Mutating a nanobody against a DUF2787 family protein

Target, a DUF2787 family protein from Psychromonas: MNIKLNKSSLNVSSKLLKQLNKQIELNGVTDEDSEITINFRDLSYSAKEGGYHPVEISMRKDLFTSNWDLLYITDFAFYGLHYPELCMEFDFNFELKAFFMINCGSRSLSDSEVKGFYKLWQTSFISSLESDVFDEIEVSSY

Starting nanobody: DVQLQESGGGLVQAGGSLRLSCAASGSVSSFKLMGWWRQAPGKEREFVARIKRNGDTKLADSVKGRFTISIDSAENTLALQMNRLKPEDTAVYYCFAFRREVYWGQGTQVTVSS

Predicted complex (target, then binder):
């Protein structure tokens, strides 16, 4: 199964959608599922050694159009000097139309600086996917 | 380039069992996941099962409880154990493996007679 996304507040690249559809197909997601979550991990990432931050992308089926809506794209990072914990670093929340960043307030997805950051992030994330940096990809569907 | 070779297909009566194998030219442990798809005549291809490097499995609802997917590290193969076969399981079964790209085998015919 390959999904199509409804138009959203941010310009989602066809390259990103192609990468998401690869995982959807390989993990046996069907048109009977209504929600898909994909979690990308570099298992060597640690507070000490660094590495590639985990990314989670969630989508929900729009029953009226049979297209899908992005729910969120979340990046995680280790925070804390003495007891580092994996925390949400930033989140593009498509349902709320808001951008969240750790230790900052929320901003609108319509904000030009948020759109600029998304474009840079998306380009970097696609490059990471094409370079095979994530060695664990978890696909959940309901 | 990765080469995948399926074996173990054939003709079996309904209720019978078959075990498919997929040999890889590289180590099976090098793939993030491996699995099986099938295509019956005149139908679109259909997901059957996949297994991740960490041992996690998923099977299609139509085969759940009847089929088992596994990796045999000693033989360097992916296996699909198919029990309680039904005529509806008749298809060409394709092995796949994923690392950066998806690699496909050439397929093996499974025919289940009533």
């Amino acid at each position: 199964m390959n999904i199509k996304l409804n138009k959203s507040s941010l310009n989602v690249s066809s390259k990103l959608l192609k990468q998401l559809n690869k995982q959807i197909e390989l993990n046996g997601v069907t048109d009977e599922d209504s929600e898909i979550t994909i979690n990308f991990r570099d298992l060597s990432y640690s507070a000490k050694e660094g590495g590639y931050h985990p990314v989670e992308i969630s989508m929900r089926k729009d029953l009226f159009t049979s297209n899908w809506d992005l729910l969120y794209i979340t990046d995680f990072a280790f925070y804390g000097l003495h007891y580092p914990e994996l925390c949400m670093e930033f989140d593009f929340n498509f349902e709320l139309k808001a951008f969240f960043m750790i230790n900052c307030g929320s901003r609108s997805l319509s904000d030009s600086e948020v759109k600029g950051f998304y474009k840079l992030w998306q380009t970097s994330f696609i490059s990471s996917l094409e370079s095979d940096v994530f060695d664990e990809i978890e696909v959940s569907s309901y | 380039d990765v080469q995948l070779q399926e074996s173990g297909g054939g003709l079996v009566q309904a209720g019978g069992s078959l075990r498919l194998s997929c040999a890889a030219s590289g180590s099976v442990s090098s793939f993030k996941l491996m699995g099986w798809w099938r295509q019956a005549p005149g139908k679109e291809r259909e997901f059957v099962a996949r297994i991740k490097r960490n041992g996690d499995t998923k099977l299609a609802d139509s085969v759940k409880g009847r089929f088992t997917i596994s990796i045999d590290s000693a033989e360097n193969t992916l296996a699909l154990q198919m029990n309680r076969l039904k005529p509806e399981d008749t298809a060409v079964y394709y092995c796949f493996a994923f690392r950066r790209e998806v690699y496909w085998g050439q397929g093996t015919q499974v025919t289940v007679s009533s």

The site spans the target's helical residues K22 to N27 and the following loop, a second helix and loop around D132, and an acidic strand running from D135 to S141. Residues are numbered sequentially along each chain, without an antibody numbering scheme. All structures and outcomes here are computed, and none has been confirmed by experiment.

Each round mutates the template, meaning the best design so far. Mutated positions always belong to the nanobody.

1. With R50→L/K58→S, the predicted complex seems far more loosely bound. In the template, both CDR2 residues hydrogen-bond to target N27, with K58 reaching its backbone. The variant cannot be placed reliably on the target. Losing these long hydrogen-bond donors is a plausible cause, though their effects cannot be separated here. The starting design remains the template.

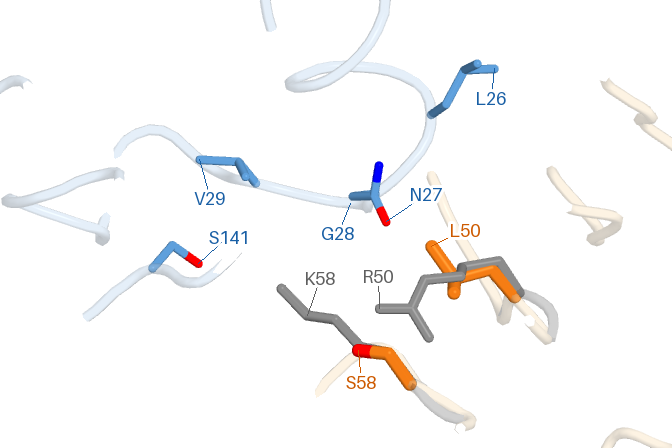
R50→L/K58→S laid onto the template's pose near target N27, G28 and S141, with old side chains gray, new ones orange and target residues blue. Each close-up shows one of several predicted models, with close polar atoms joined by dashes; the text follows the consensus of the predictions, so the two can differ.

2. Against the target, the F98→I variant is predicted to perform far worse than the template. F98, in CDR3, rests against K22 and L26 of the target helix, and with isoleucine no convincing binding arrangement emerges. Hydrophobicity alone appears insufficient: a broad, flat ring probably covers this surface better than a branched chain. F98 stays.

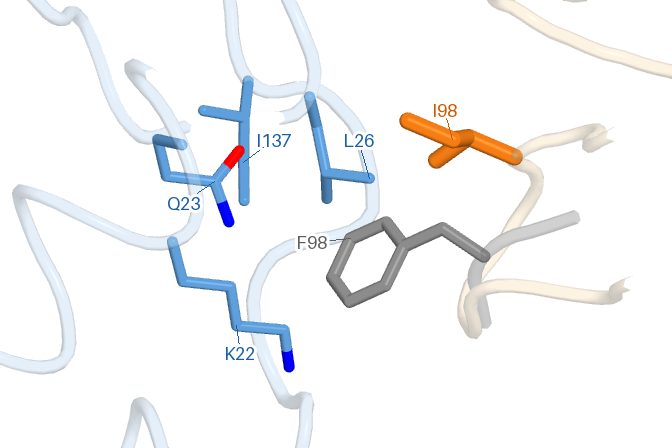
F98→I beside target K22, Q23, L26 and I137.

3. The prediction for K58→Q is a setback. This CDR2 lysine donates a hydrogen bond to the backbone of target N27, whereas glutamine only grazes that residue. Glutamine is also a donor, but it is shorter and uncharged, which may leave it less able to hold the backbone carbonyl. The template keeps K58.

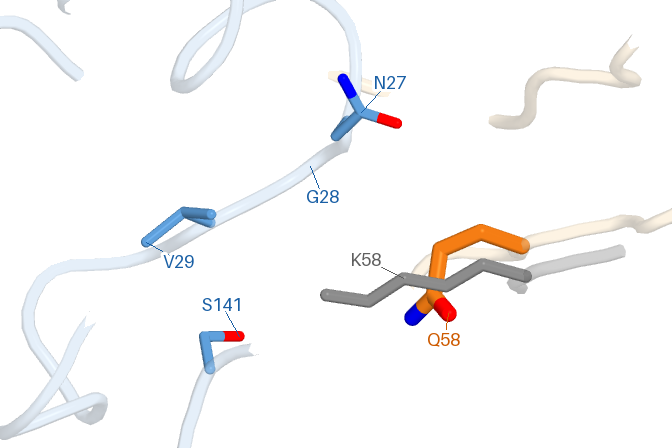
K58→Q near target N27, G28, V29 and S141.

4. With R100→H, the modelled complex seems about as tightly bound as before. Histidine preserves this CDR3 position's packing against target D132, although the backbone hydrogen bond to target K22 disappears. That bond appears dispensable in this setting. With nothing gained, the mutation is not carried forward.

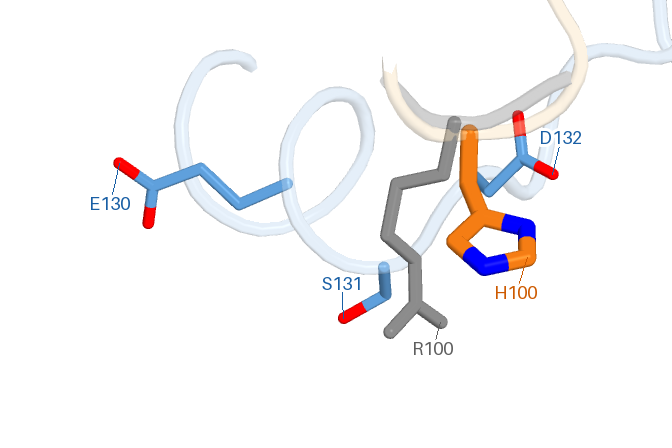
R100→H alongside target E130, S131 and D132.

5. The K52→L variant is predicted to perform better than the template. In CDR2, lysine forms a salt bridge with target E138 and a hydrogen bond to the backbone of target I137. Leucine gives up both and only brushes target N27, I137 and E138. Nearby, however, nanobody N54 gains a hydrogen bond to target E138, and nanobody K58 gains one to target S141. The loop may settle more favorably without lysine, so it pays to look beyond the mutated residue. This variant becomes the template.

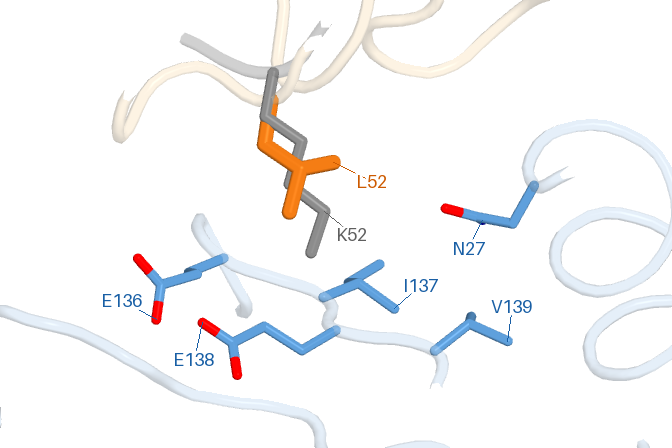
K52→L with target N27, I137, E138 and V139.

6. For L52→Y, the computed result is an improvement. Where leucine makes only glancing contact, tyrosine lies against target E138 and hydrogen-bonds to target N27 and the backbone of target V139. A ring tipped with a hydroxyl seems well suited to bridging helix and strand, even though nanobody L33 loses its packing on target L26. Y52 joins the template.

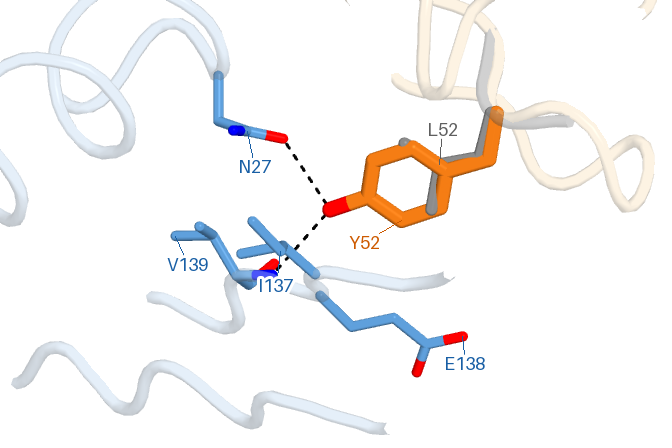
L52→Y among target N27, I137, E138 and V139.

7. With L33→T, the complex is expected to be much more loosely bound. L33, in CDR1, only skims target Q23, L26 and N27 in the template, yet the threonine variant has no dependable placement. Such light contacts do not explain so large a loss, although a smaller, more polar residue may be a poor neighbor for target L26. L33 is retained.

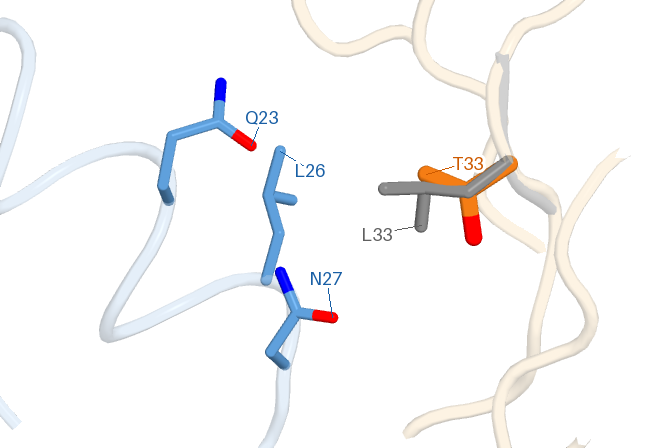
L33→T laid onto the template's pose beside target Q23, L26 and N27.

8. Against the target, the S29→D/F96→L variant is computed to do better than the template. Position 29, in CDR1, makes no lasting target contact as either serine or aspartate. In CDR3, leucine takes over phenylalanine's packing on target L26. Nanobody L33 also regains its contact with that leucine, and the backbone hydrogen bond between nanobody R100 and target K22 returns. A smaller residue at 96 may let the helix seat more snugly, but neither mutation is tested alone. Both enter the template.

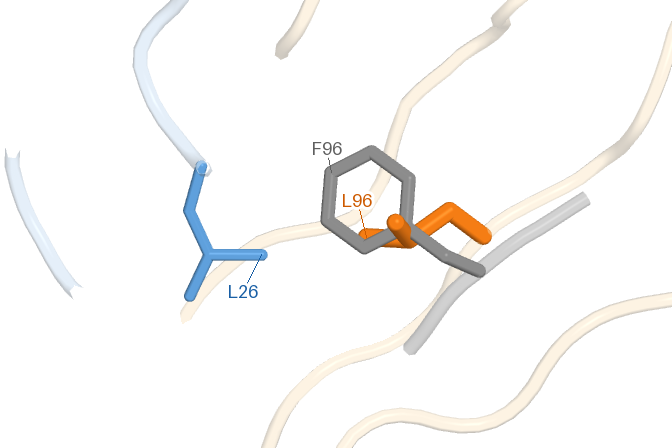
F96→L next to target L26.

9. The predicted outcome of R50→F is a large setback. Arginine at this CDR2 position hydrogen-bonds to target N27, which a phenylalanine side chain cannot do, and the variant finds no well-defined position on the target. This suggests that the end of the helix needs a polar partner. R50 stays.

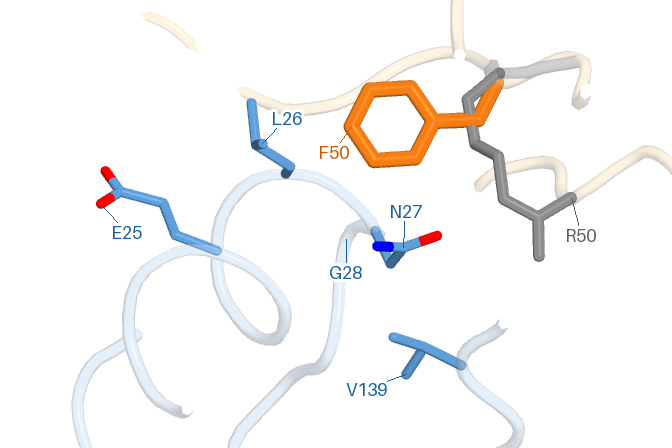
R50→F laid onto the template's pose near target E25, N27, G28 and V139.

10. With Y52→D/F98→S, the modelled complex seems far more loosely bound. Aspartate loses tyrosine's contacts with target N27, E138 and V139, and its charge may be unwelcome beside the acidic strand. Serine retains only a faint touch on target L26, where phenylalanine covers both K22 and L26. Nanobody R50 gains packing on target N27, and nanobody K58 trades its bond to that residue's backbone for a salt bridge with target D33. These new contacts apparently cannot make up for the missing rings, and the template is unchanged.

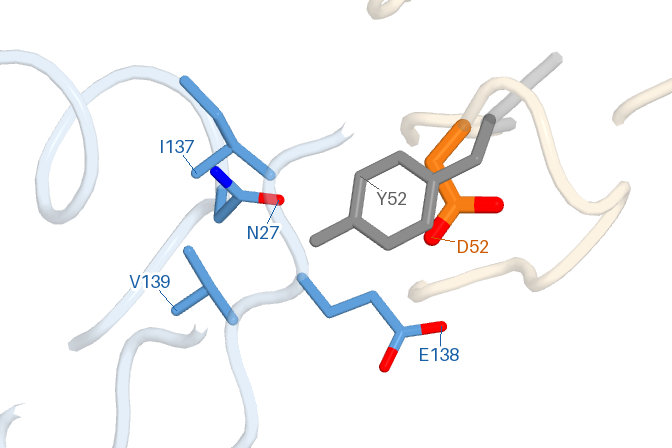
Y52→D near target N27, I137, E138 and V139.

11. The R50→Y variant is predicted to fare far worse than the template. Tyrosine's hydroxyl could in principle replace arginine's hydrogen bond to target N27, but no trustworthy complex results. A donor alone therefore seems inadequate, and arginine's flexibility, shape or charge may also matter. The mutation is dropped.

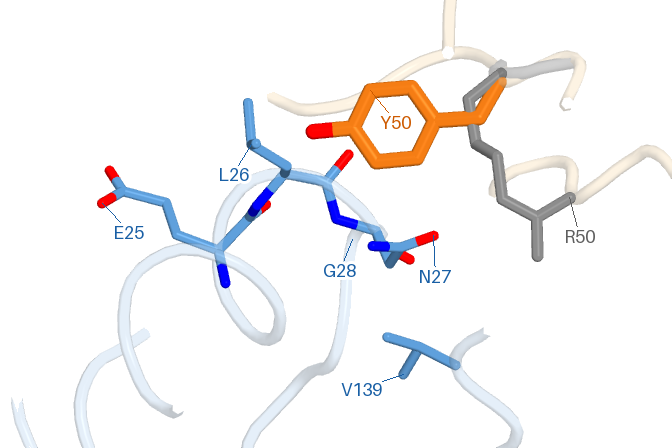
R50→Y laid onto the template's pose near target E25, N27, G28 and V139.

12. For Y52→T/R100→P, the computation gives a large setback. Threonine keeps none of tyrosine's hold on target N27, E138 and V139. Proline preserves the backbone hydrogen bond to target K22 and the packing on target D132, but loses arginine's bond to the backbone of target S131. Elsewhere, nanobody N54 loses its hydrogen bonds to target E136 and E138, and nanobody V102 comes away from target L26. Both CDR2 and CDR3 are affected, so either mutation could contribute. Neither is kept.

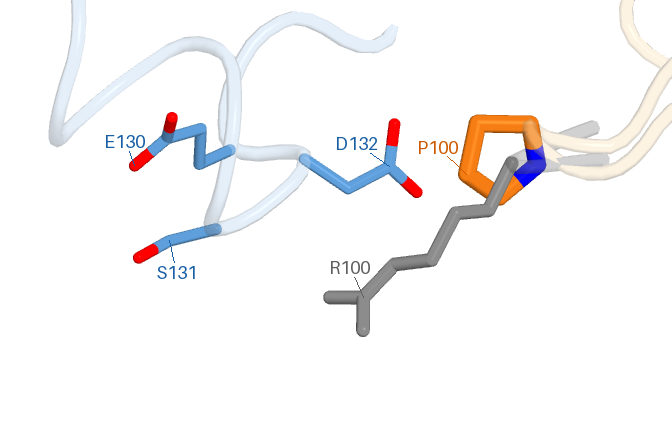
R100→P alongside target E130, S131 and D132.

13. With K32→A, predicted binding is much looser. This CDR1 lysine forms a salt bridge with target D132, hydrogen-bonds to the backbone of target F134 and lies against target D135. Alanine lacks the charge and reach for these interactions, which probably explains why the variant cannot be positioned with confidence. K32 remains.

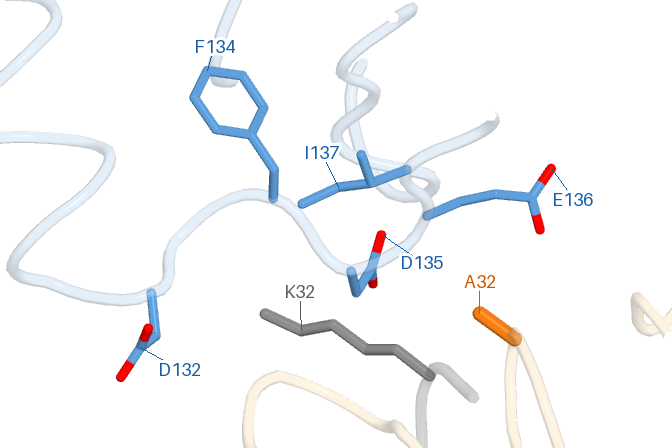
K32→A beside target D132, F134 and D135.

14. Against the target, the R50→H/V102→M variant is expected to perform far worse than the template. Before the change, R50 bonds to target N27 and V102, in CDR3, sits against target L26. Afterward, the binding arrangement is uncertain. The loss agrees with the other replacements of R50, although the longer methionine may also play a part. Both mutations are discarded.

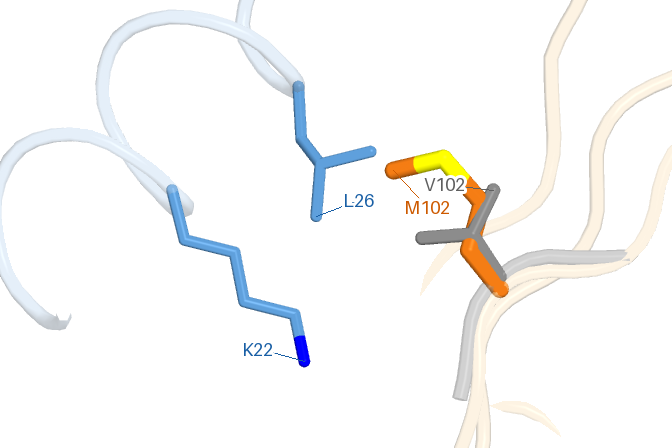
V102→M laid onto the template's pose beside target K22 and L26.

15. The prediction for R99→W is a setback. Arginine and tryptophan alike make only marginal contact with target D132 from this CDR3 position, and neighboring R100 even gains a salt bridge to that aspartate. The contacts do not account for the decline. The template keeps R99.

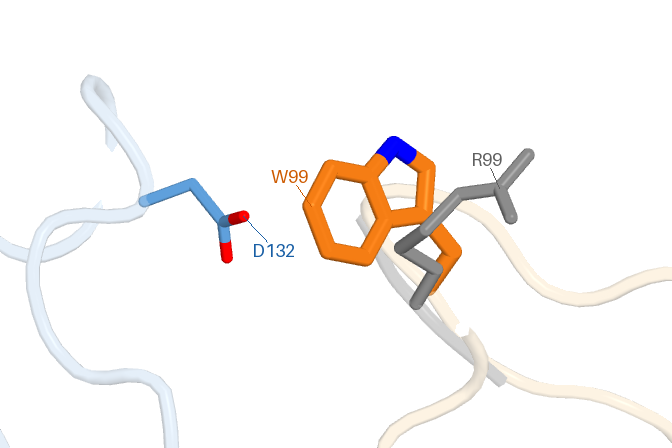
R99→W near target D132.

16. With F98→R, the computed complex seems far more loosely bound. The ring that covers target K22 and L26 is gone, and no reliable placement remains. A positive charge is probably ill suited to a surface formed by a lysine and a leucine. As with isoleucine, the result points to the value of the aromatic ring, and F98 stays.

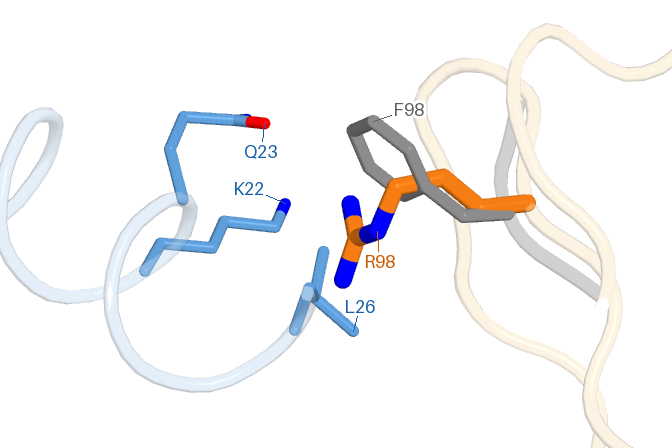
F98→R laid onto the template's pose beside target K22, Q23 and L26.

The best design overall is the template from round 8, which carries S29→D/K52→Y/F96→L relative to the start. It is predicted to bind far better than the starting nanobody, with a confidently modelled interface.

Final nanobody: DVQLQESGGGLVQAGGSLRLSCAASGSVDSFKLMGWWRQAPGKEREFVARIYRNGDTKLADSVKGRFTISIDSAENTLALQMNRLKPEDTAVYYCLAFRREVYWGQGTQVTVSS

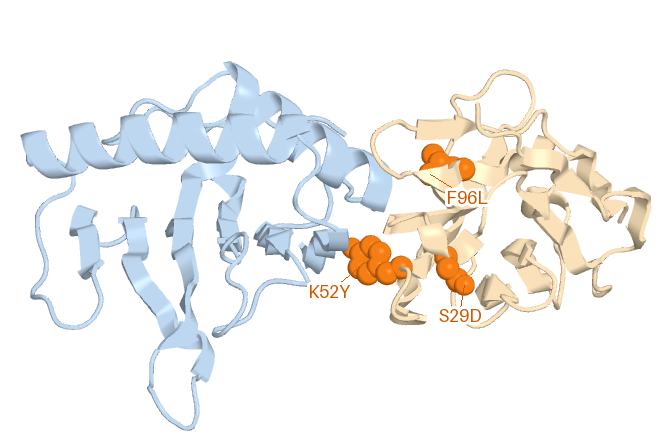
The whole final complex, with the target pale blue, the nanobody pale orange and the side chains that differ from the start as orange spheres.

On the target helix, the predictions favor a hydrophobic cluster around L26, supplied by nanobody L33, L96, F98 and V102. Phenylalanine is preferred at 98, while leucine suffices at 96, at least alongside S29→D. Around target N27, they favor the long, positive hydrogen-bond donors R50 and K58. Tyrosine does best among the residues tried at nanobody position 52, where it links N27 to the target strand, and nanobody R53 and N54 add hydrogen bonds along that strand. Near target D132, the predictions favor lysine at nanobody position 32, while position 100 tolerates histidine in the starting design.

The predictions argue against leucine or ring side chains at 50, removing the ring at 98, and shortening K32, L33 or K58. Small polar residues at 52 also fare poorly, though they appear only with other mutations. An added salt bridge is not enough to recommend a variant, as the favored design combines nonpolar cover of the helix with hydrogen bonds that reach both helix and strand.